# Editing a minibinder against 2-C-methyl-D-erythritol 2,4-cyclodiphosphate synthase

The target is 2-C-methyl-D-erythritol 2,4-cyclodiphosphate synthase from Petrotogaceae.

Target sequence: MFRVGFGYDVHPFEKGKKLYLGGIEVNSDLGLKGHSDGDVLIHSIIDALLGACGYENIGELFPETEEYKNIDSKILLKKTMEKLSNIKIINIDTTVVTSYVKINKYKTEMKELLSKLMRISPSQVNIKGKSGNSLGIGGKNEGIEAYCVVLIECGE

Starting binder: NIEALEQRLFALARRAAAIVDRPASGDVTPEEHERYMAELAEINRQLRETNRQLMEEQRRRAAQ

In silico complex, binder last:
């Protein structure tokens, strides 16, 4: 049977921190504040996958404890995929809202890395950038937002 | 039934995508932005509920 997940995450900017998006270090003077490495794109994907599988949110599986402090979000995604081993991802559609970072030059590398971590084809992962129209946290350049829609097939 | 619940998921997903992918425009007010965010939150709630109903229906069929 098919299931649909929707994920959303937002992190404010933090000076002096490295910026990670889609598992890639992006050249930036600002990073994202958070308990993990702040990779808002990966977090939105995890949120969507967990939602499709009936979990409430990422915090149910990965509490904000010392174990997960400053954790590499690529590791969180791998652990999520291990926990959800009985699903087949059909496609993933993502949107990154930022007026600060031009994500187009990183998209190919992001798709390759994310698809490898989830053991799917890069053609199953789409990444769109939007400026946010000077509205919201992403549009007001206060941080970065990410959305994810995922279609999965669950077997018995 | 499972087919009806799956069609509901697809309709909700199309609505969410239409909001997220809406054209960049200088005519969106802060009030309209808040309305879009509230609509996305409601769609996500309905997606989660529909996924739970699918899981319950699958369990019911497996028990029969």
């Amino acid at each position: 049977m098919f299931r649909v997940g929707f994920g959303y995450d937002v992190h404010p900017f933090e000076k002096g921190k490295k910026l990670y998006l889609g598992g890639i270090e992006v050249n930036s003077d600002l990073g994202l504040k958070g308990h993990s490495d702040g990779d808002v794109l990966i977090h939105s994907i995890i949120d969507a996958l967990l939602g499709a599988c009936g979990y409430e949110n990422i915090g149910e599986l990965f509490p904000e404890t010392e174990e997960y402090k400053n954790i590499d979000s690529k590791i969180l995604l791998k652990k999520t995929m291990e926990k959800l081993s009985n699903i087949k991802i059909i496609n993933i559609d993502t949107t990154v809202v930022t007026s600060y970072v031009k994500i187009n030059k990183y998209k190919t590398e992001m798709k390759e890395l994310l698809s490898k971590l989830m053991r799917i084809s890069p053609s199953q992962v789409n990444i769109k950038g939007k400026s946010g129209n000077s509205l919201g946290i992403g549009g007001k350049n206060e941080g970065i937002e990410a959305y994810c829609v995922v279609l999965i097939e669950c077997g018995e | 039934n499972i087919e009806a619940l799956e069609q509901r998921l697809f309709a909700l997903a199309r609505r969410a995508a239409a909001i997220v992918d809406r054209p960049a425009s200088g005519d969106v007010t802060p009030e309209e932005h808040e309305r879009y965010m509230a609509e996305l939150a409601e769609i996500n709630r309905q997606l989660r509920e529909t996924n739970r109903q699918l899981m319950e229906e699958q369990r019911r069929r497996a028990a029969q």

Every structure and outcome here reflects how a predictive model sees the interface, and none comes from an experiment.

## Helix 2 and the connecting loop

What does M37H do to the starting binder, whose M37 in helix 2 rests against target Y8?

Result: The model sees no real change, so the parent sequence (the best design so far) stays as it is. H37 keeps the Y8 contact and forms a hydrogen bond with target Y147, while binder H33 loses target G136. The gain and loss may cancel.

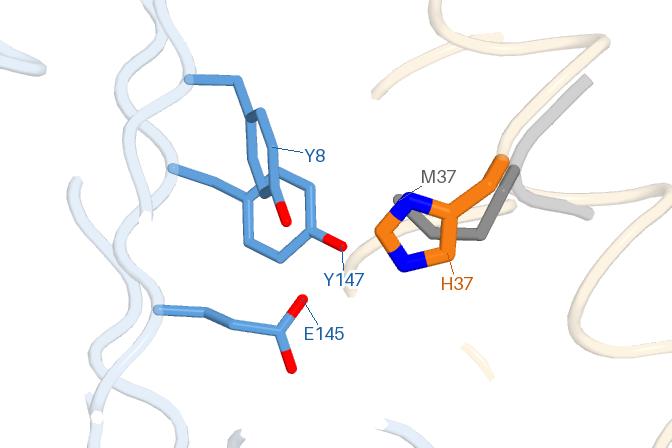
M37H beside target Y8, E145 and Y147, with the old side chain gray, the new one orange and target residues blue. Here and below, any dashes link polar atoms that lie close in one sampled model; only those that persist from model to model count as bonds in the text.

In the binder's loop, V28 touches target L135. How does the V28I mutant fare?

Result: It is about as likely to bind as the parent sequence, by the model, and is set aside. I28 meets the same leucine, and binder H33 loses target G136. The extra carbon apparently finds nothing new to cover.

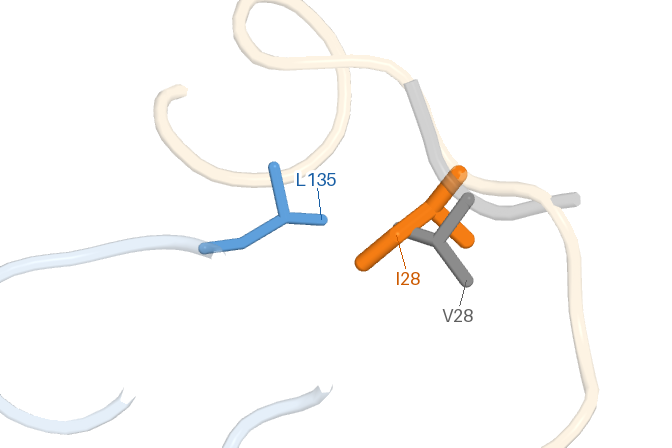
V28I next to target L135.

Binder L47, in helix 2, lies against V4 on a target strand. What follows from L47M?

Result: The modelled interface holds level, and L47 stays. Methionine reaches both V4 and F6 of the target, but binder L40 loses F6 and binder M55 loses target R3. A flexible hydrophobic substitute seems to redistribute the packing without strengthening it.

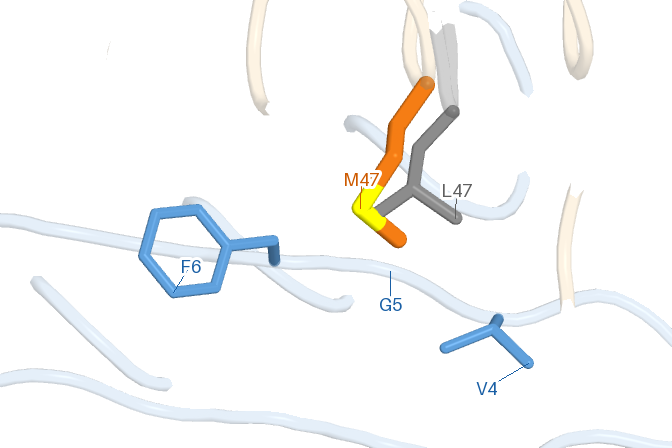
L47M with target V4, G5 and F6.

What if H33Y and L54G are made together in helix 2, where H33 touches target G136 and L54 touches target M1?

Result: The pair is predicted to stabilize the complex, and both edits enter the parent sequence. Y33 covers target L135 as well as G136. G54 only grazes target M1 and R3, while binder L5 and E6 now reach M1. The larger ring may cover the target loop better, but neither edit is tested alone, so neither can take the credit.

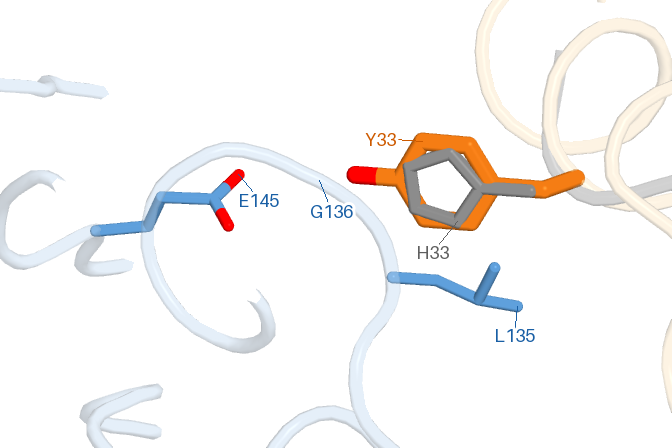
H33Y near target L135, G136 and E145.

## The face against the target's strands

Binder F10 in helix 1 contacts target F2, and L40 in helix 2 contacts target F6 and Y147. How does a mutant with F10I and L40A compare?

Result: It is far less likely to bind, by the model, and is discarded. The binder can no longer be placed reliably on the target. Both edits shrink hydrophobic side chains that face aromatic rings, which probably leaves gaps, though their separate effects are unknown.

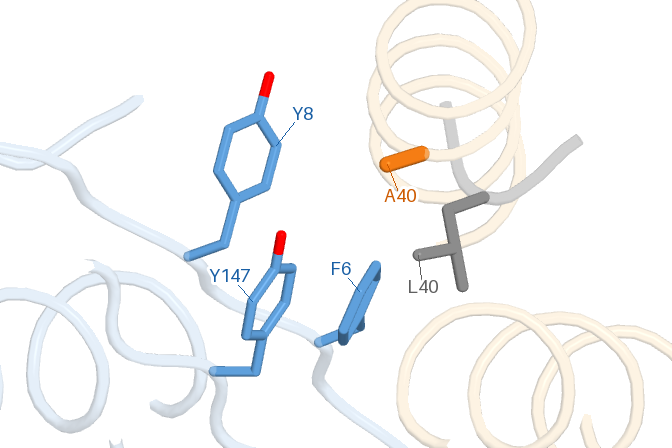
L40A with target F6, Y8 and Y147.

Binder M37 still rests on target Y8. What does M37H do in a parent sequence that carries Y33 and G54?

Result: This time the modelled interface improves, and H37 is carried forward. Its ring touches target Y8 and Y147 and hydrogen bonds to Y147, with no contact lost elsewhere. Y33, one helical turn away, may hold the target loop more securely than H33 did, suggesting that an edit's value depends on its neighbors.

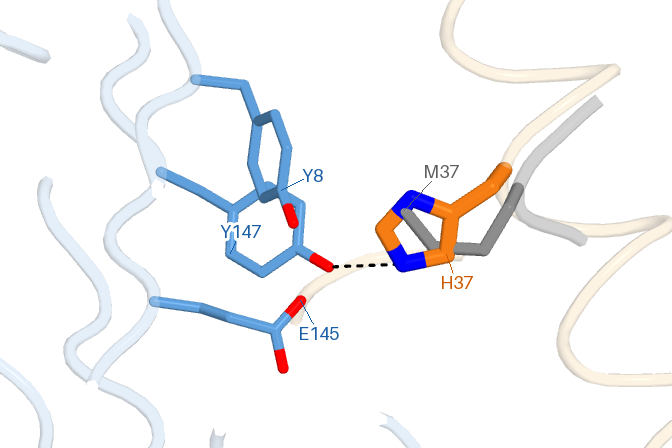
M37H among target Y8, E145 and Y147.

How do L40V and L47W fare together, given that binder L40 sits against target F6 and Y147, and L47 against target V4?

Result: The combination is computed to be strongly unfavorable and is dropped. No dependable bound arrangement emerges. Valine may be too short and awkward in a helix, or tryptophan too bulky for the space over the strand. This mutant cannot tell these explanations apart.

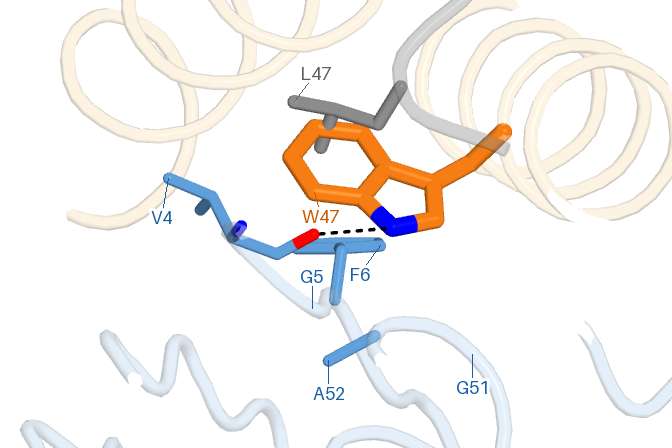
L47W with target V4, G5, F6, G51 and A52.

Between those leucines, binder N44 leans on target F6. What is the effect of N44G?

Result: The edit is expected to hurt, so N44 remains. G44 makes no lasting contact with the target. Binder R48 also trades its links to target D47 and Y55 for a salt bridge with target E56. Glycine probably uncovers part of the F6 ring and may loosen helix 2.

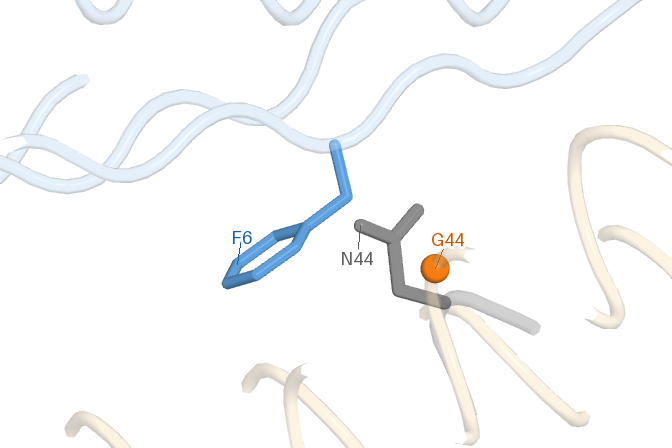
N44G beside target F6.

## Around the target's N-terminal strand and G51

In helix 1, binder E6 touches target M1 and F2 and hydrogen bonds to the F2 backbone. What happens with E6L?

Result: The modelled interface deteriorates sharply, and E6 is retained. L6 touches only F2. Binder F10 also loses target F2, and binder D21 loses its salt bridge with target K128. Leucine's side chain cannot accept a hydrogen bond, which suggests that glutamate helps align the helix with this strand.

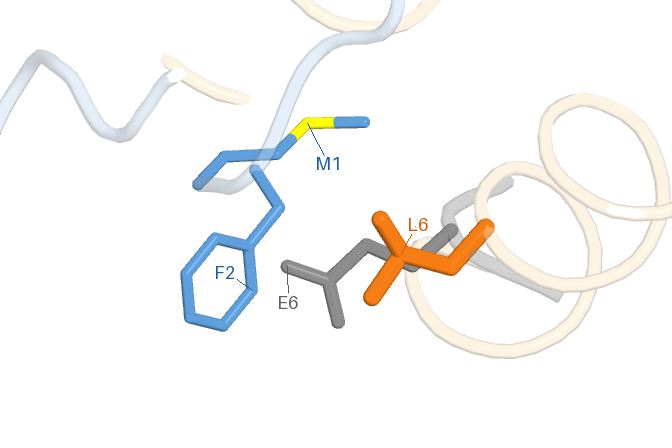
E6L near target M1 and F2.

Binder L47 still covers target V4. How does L47R fare on its own?

Result: Arginine is predicted to destabilize the complex severely, and the parent sequence is unchanged. The model finds no convincing placement for the binder. Since methionine is tolerated here, the likely problem is forcing a long, charged group onto a hydrophobic patch.

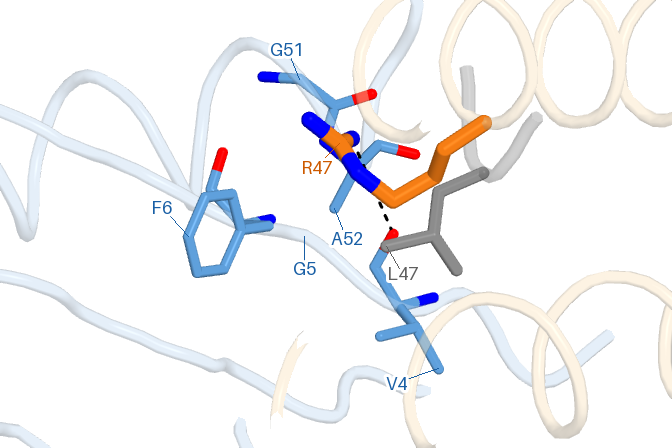
L47R with target V4, G5, F6, G51 and A52.

Next along helix 2, binder R48 forms a salt bridge with target D47 and a hydrogen bond to the backbone of target Y55. What does R48P do?

Result: By the model, this mutant is much less likely to bind, and it is not kept. P48 only brushes target G51, G54 and Y55. Contacts shift along both helices, with binder L5, E6 and L9 losing target M1, F2 and R3, respectively. Proline removes the charge and probably also distorts the helix.

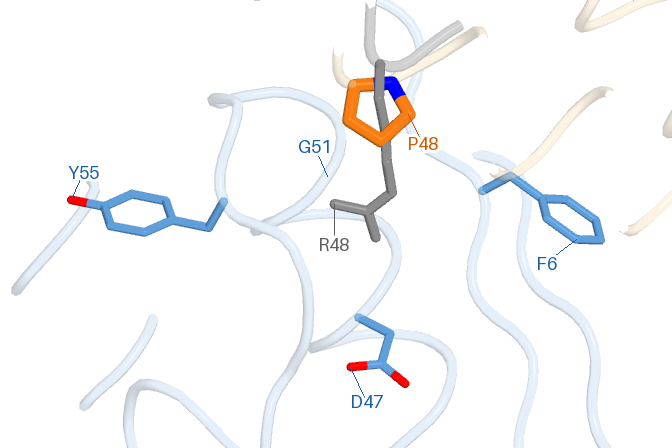
R48P with target F6, D47, G51 and Y55.

## The loop end of helix 1

Binder D21 forms a salt bridge with target K128. What comes of removing its charge with D21N?

Result: The edit is computed to be roughly neutral, and D21 stays. N21 makes only glancing contact with target D93, T95, K128 and K130, while binder Y33 gains target E145. The salt bridge seems worth little overall, perhaps because the nearby D93 repels aspartate even as the lysine attracts it.

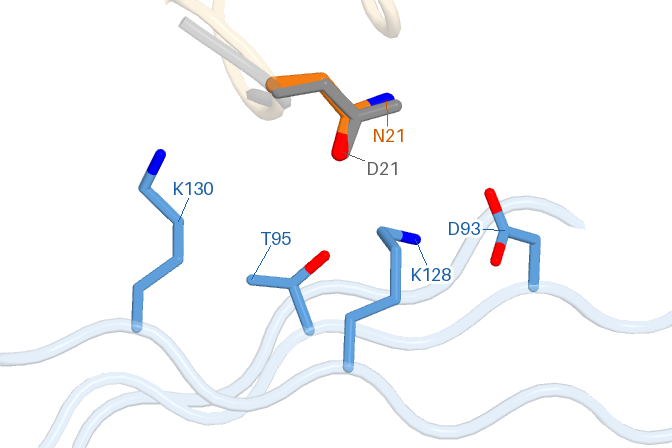
D21N among target D93, T95, K128 and K130.

One turn earlier, binder A17 has no consistent contact with the target. How does A17L compare?

Result: Leucine is expected to help and joins the parent sequence. It reaches V149 on a target strand. The longer side chain plausibly fills space that alanine leaves open and buries more hydrophobic surface.

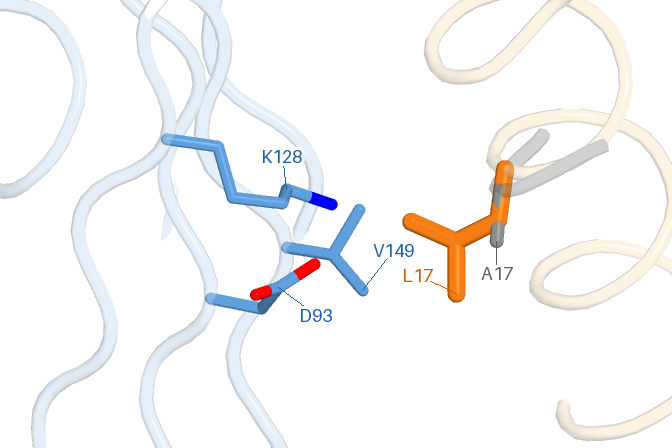
A17L with target D93, K128 and V149.

Binder P23, near the end of helix 1, also lacks a lasting target contact. What does P23V change?

Result: The mutant is more likely to bind, by the model, and becomes the parent sequence. V23 itself only skims target Y147. Its neighbor A24, however, now touches target K130 and makes a backbone-to-backbone hydrogen bond with target G132. Binder D21 switches from target K128 to K130 and moves clear of D93, while binder A16 loses target F6. Removing proline probably lets this stretch of backbone settle against the target loop.

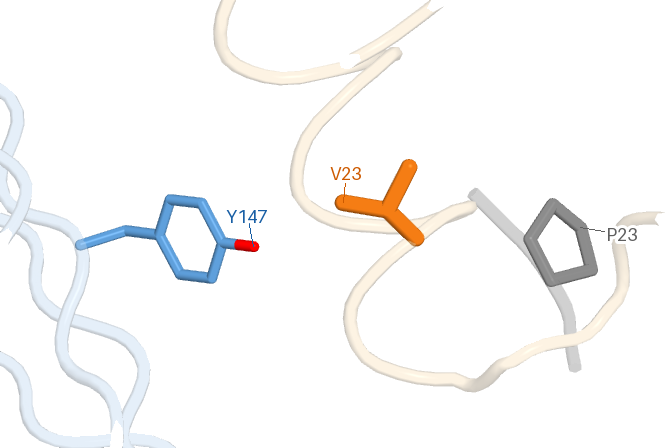
P23V near target Y147, with the old binder laid onto the new pose.

## Polar side chains along the helices

Binder E6 touches target M1 and F2 and bonds to the F2 backbone. Binder N51, in helix 2, bonds to the backbones of target V4 and G51 and touches A52. What happens with E6M and N51R together?

Result: The pair is predicted to destabilize the complex greatly and is left behind. M6 still touches M1 and F2, but the backbone hydrogen bonds at both positions disappear. R51 meets target G54 and R3, bringing positive charges close together. Either edit could be responsible, and the loss at position 6 echoes E6L.

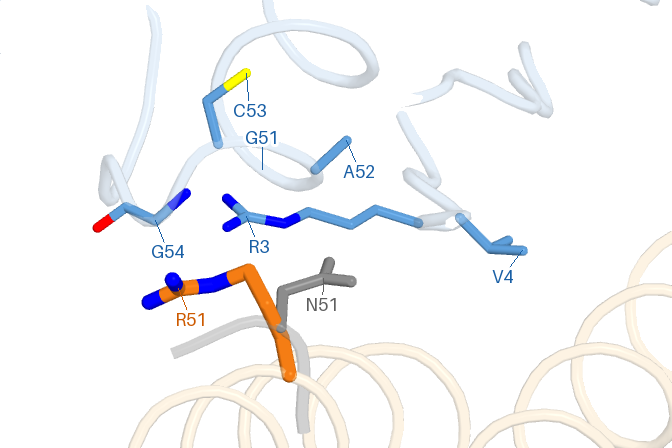
N51R with target R3, V4, G51, A52, C53 and G54.

Binder H37 touches target Y8 and Y147 and hydrogen bonds to the latter. How does H37I fare?

Result: The computed outcome hardly moves, and H37 stays. I37 makes only faint contact with Y147. Binder Y33 loses a hydrogen bond to target E145, and binder L40 loses Y147. The contacts do not explain this tolerance, but histidine's hydrogen bond appears dispensable in this parent sequence.

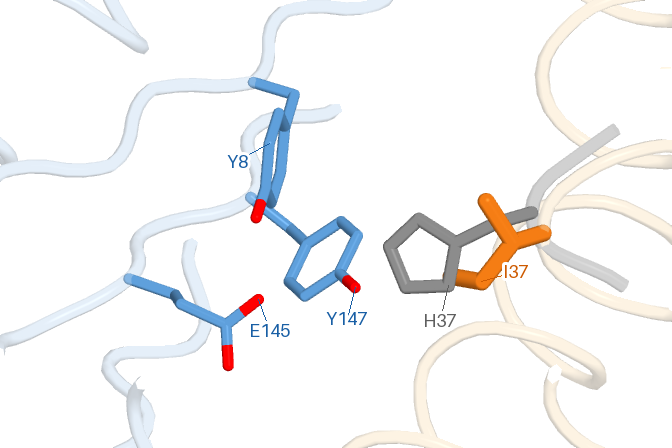
H37I with target Y8, E145 and Y147.

Binder N44 still lies against target F6. What does N44D do?

Result: Aspartate is expected neither to help nor to hurt, so N44 is retained. D44 keeps the F6 contact, although binder R48 and N51 lose packing with target E56 and A52, respectively. Taken with N44G, this suggests that having a side chain here matters more than whether it is neutral or acidic.

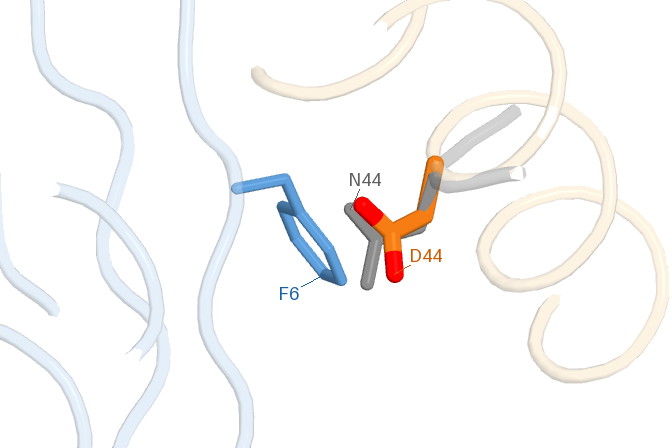
N44D beside target F6.

## The whole interface

The best design carries A17L, P23V, H33Y, M37H and L54G. Its interface is modelled with confidence, and it is predicted to be far more likely to bind than the starting binder.

Final binder: NIEALEQRLFALARRALAIVDRVASGDVTPEEYERYHAELAEINRQLRETNRQGMEEQRRRAAQ

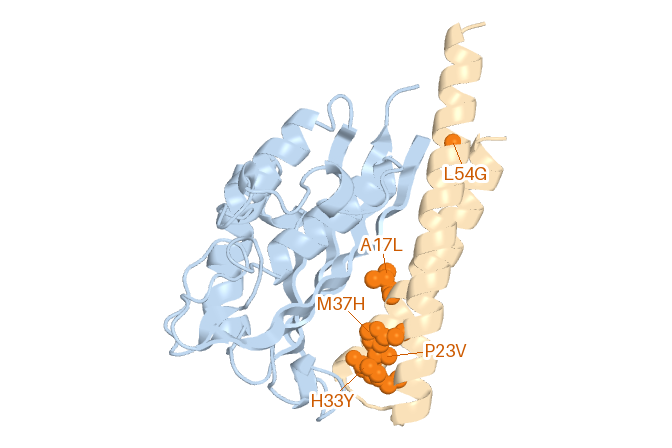
The whole final complex, with the target pale blue, the binder pale orange and side chains that differ from the start as orange spheres.

The predictions favor hydrophobic cover over the target's strands: binder L17 on V149, L47 on V4, F10 on F2, and L40 on F6 and Y147. Methionine also serves at position 47, while F10 and L40 are tested only in paired edits. Position 44 does better with asparagine or aspartate against target F6 than with glycine.

Around that surface, the model favors polar side chains: binder E6 bonding to the backbone of target F2, N51 to the backbones of target V4 and G51, and R48 pairing with an acidic target residue, E56 in the final design. The evidence for N51 comes only from a paired edit.

At the target's loop, it favors valine over proline at binder position 23, with A24 bonding to target G132. Binder Y33 covers target L135 and G136, though its benefit is seen only together with G54. Binder positions 21, 28 and 37 allow some variety.

The predictions argue against a hydrophobic replacement for binder E6, arginine at 47, proline at 48, glycine at 44, and shrinking F10 and L40 together. They also advise caution with bulky side chains at 47 and positive charge beside target R3.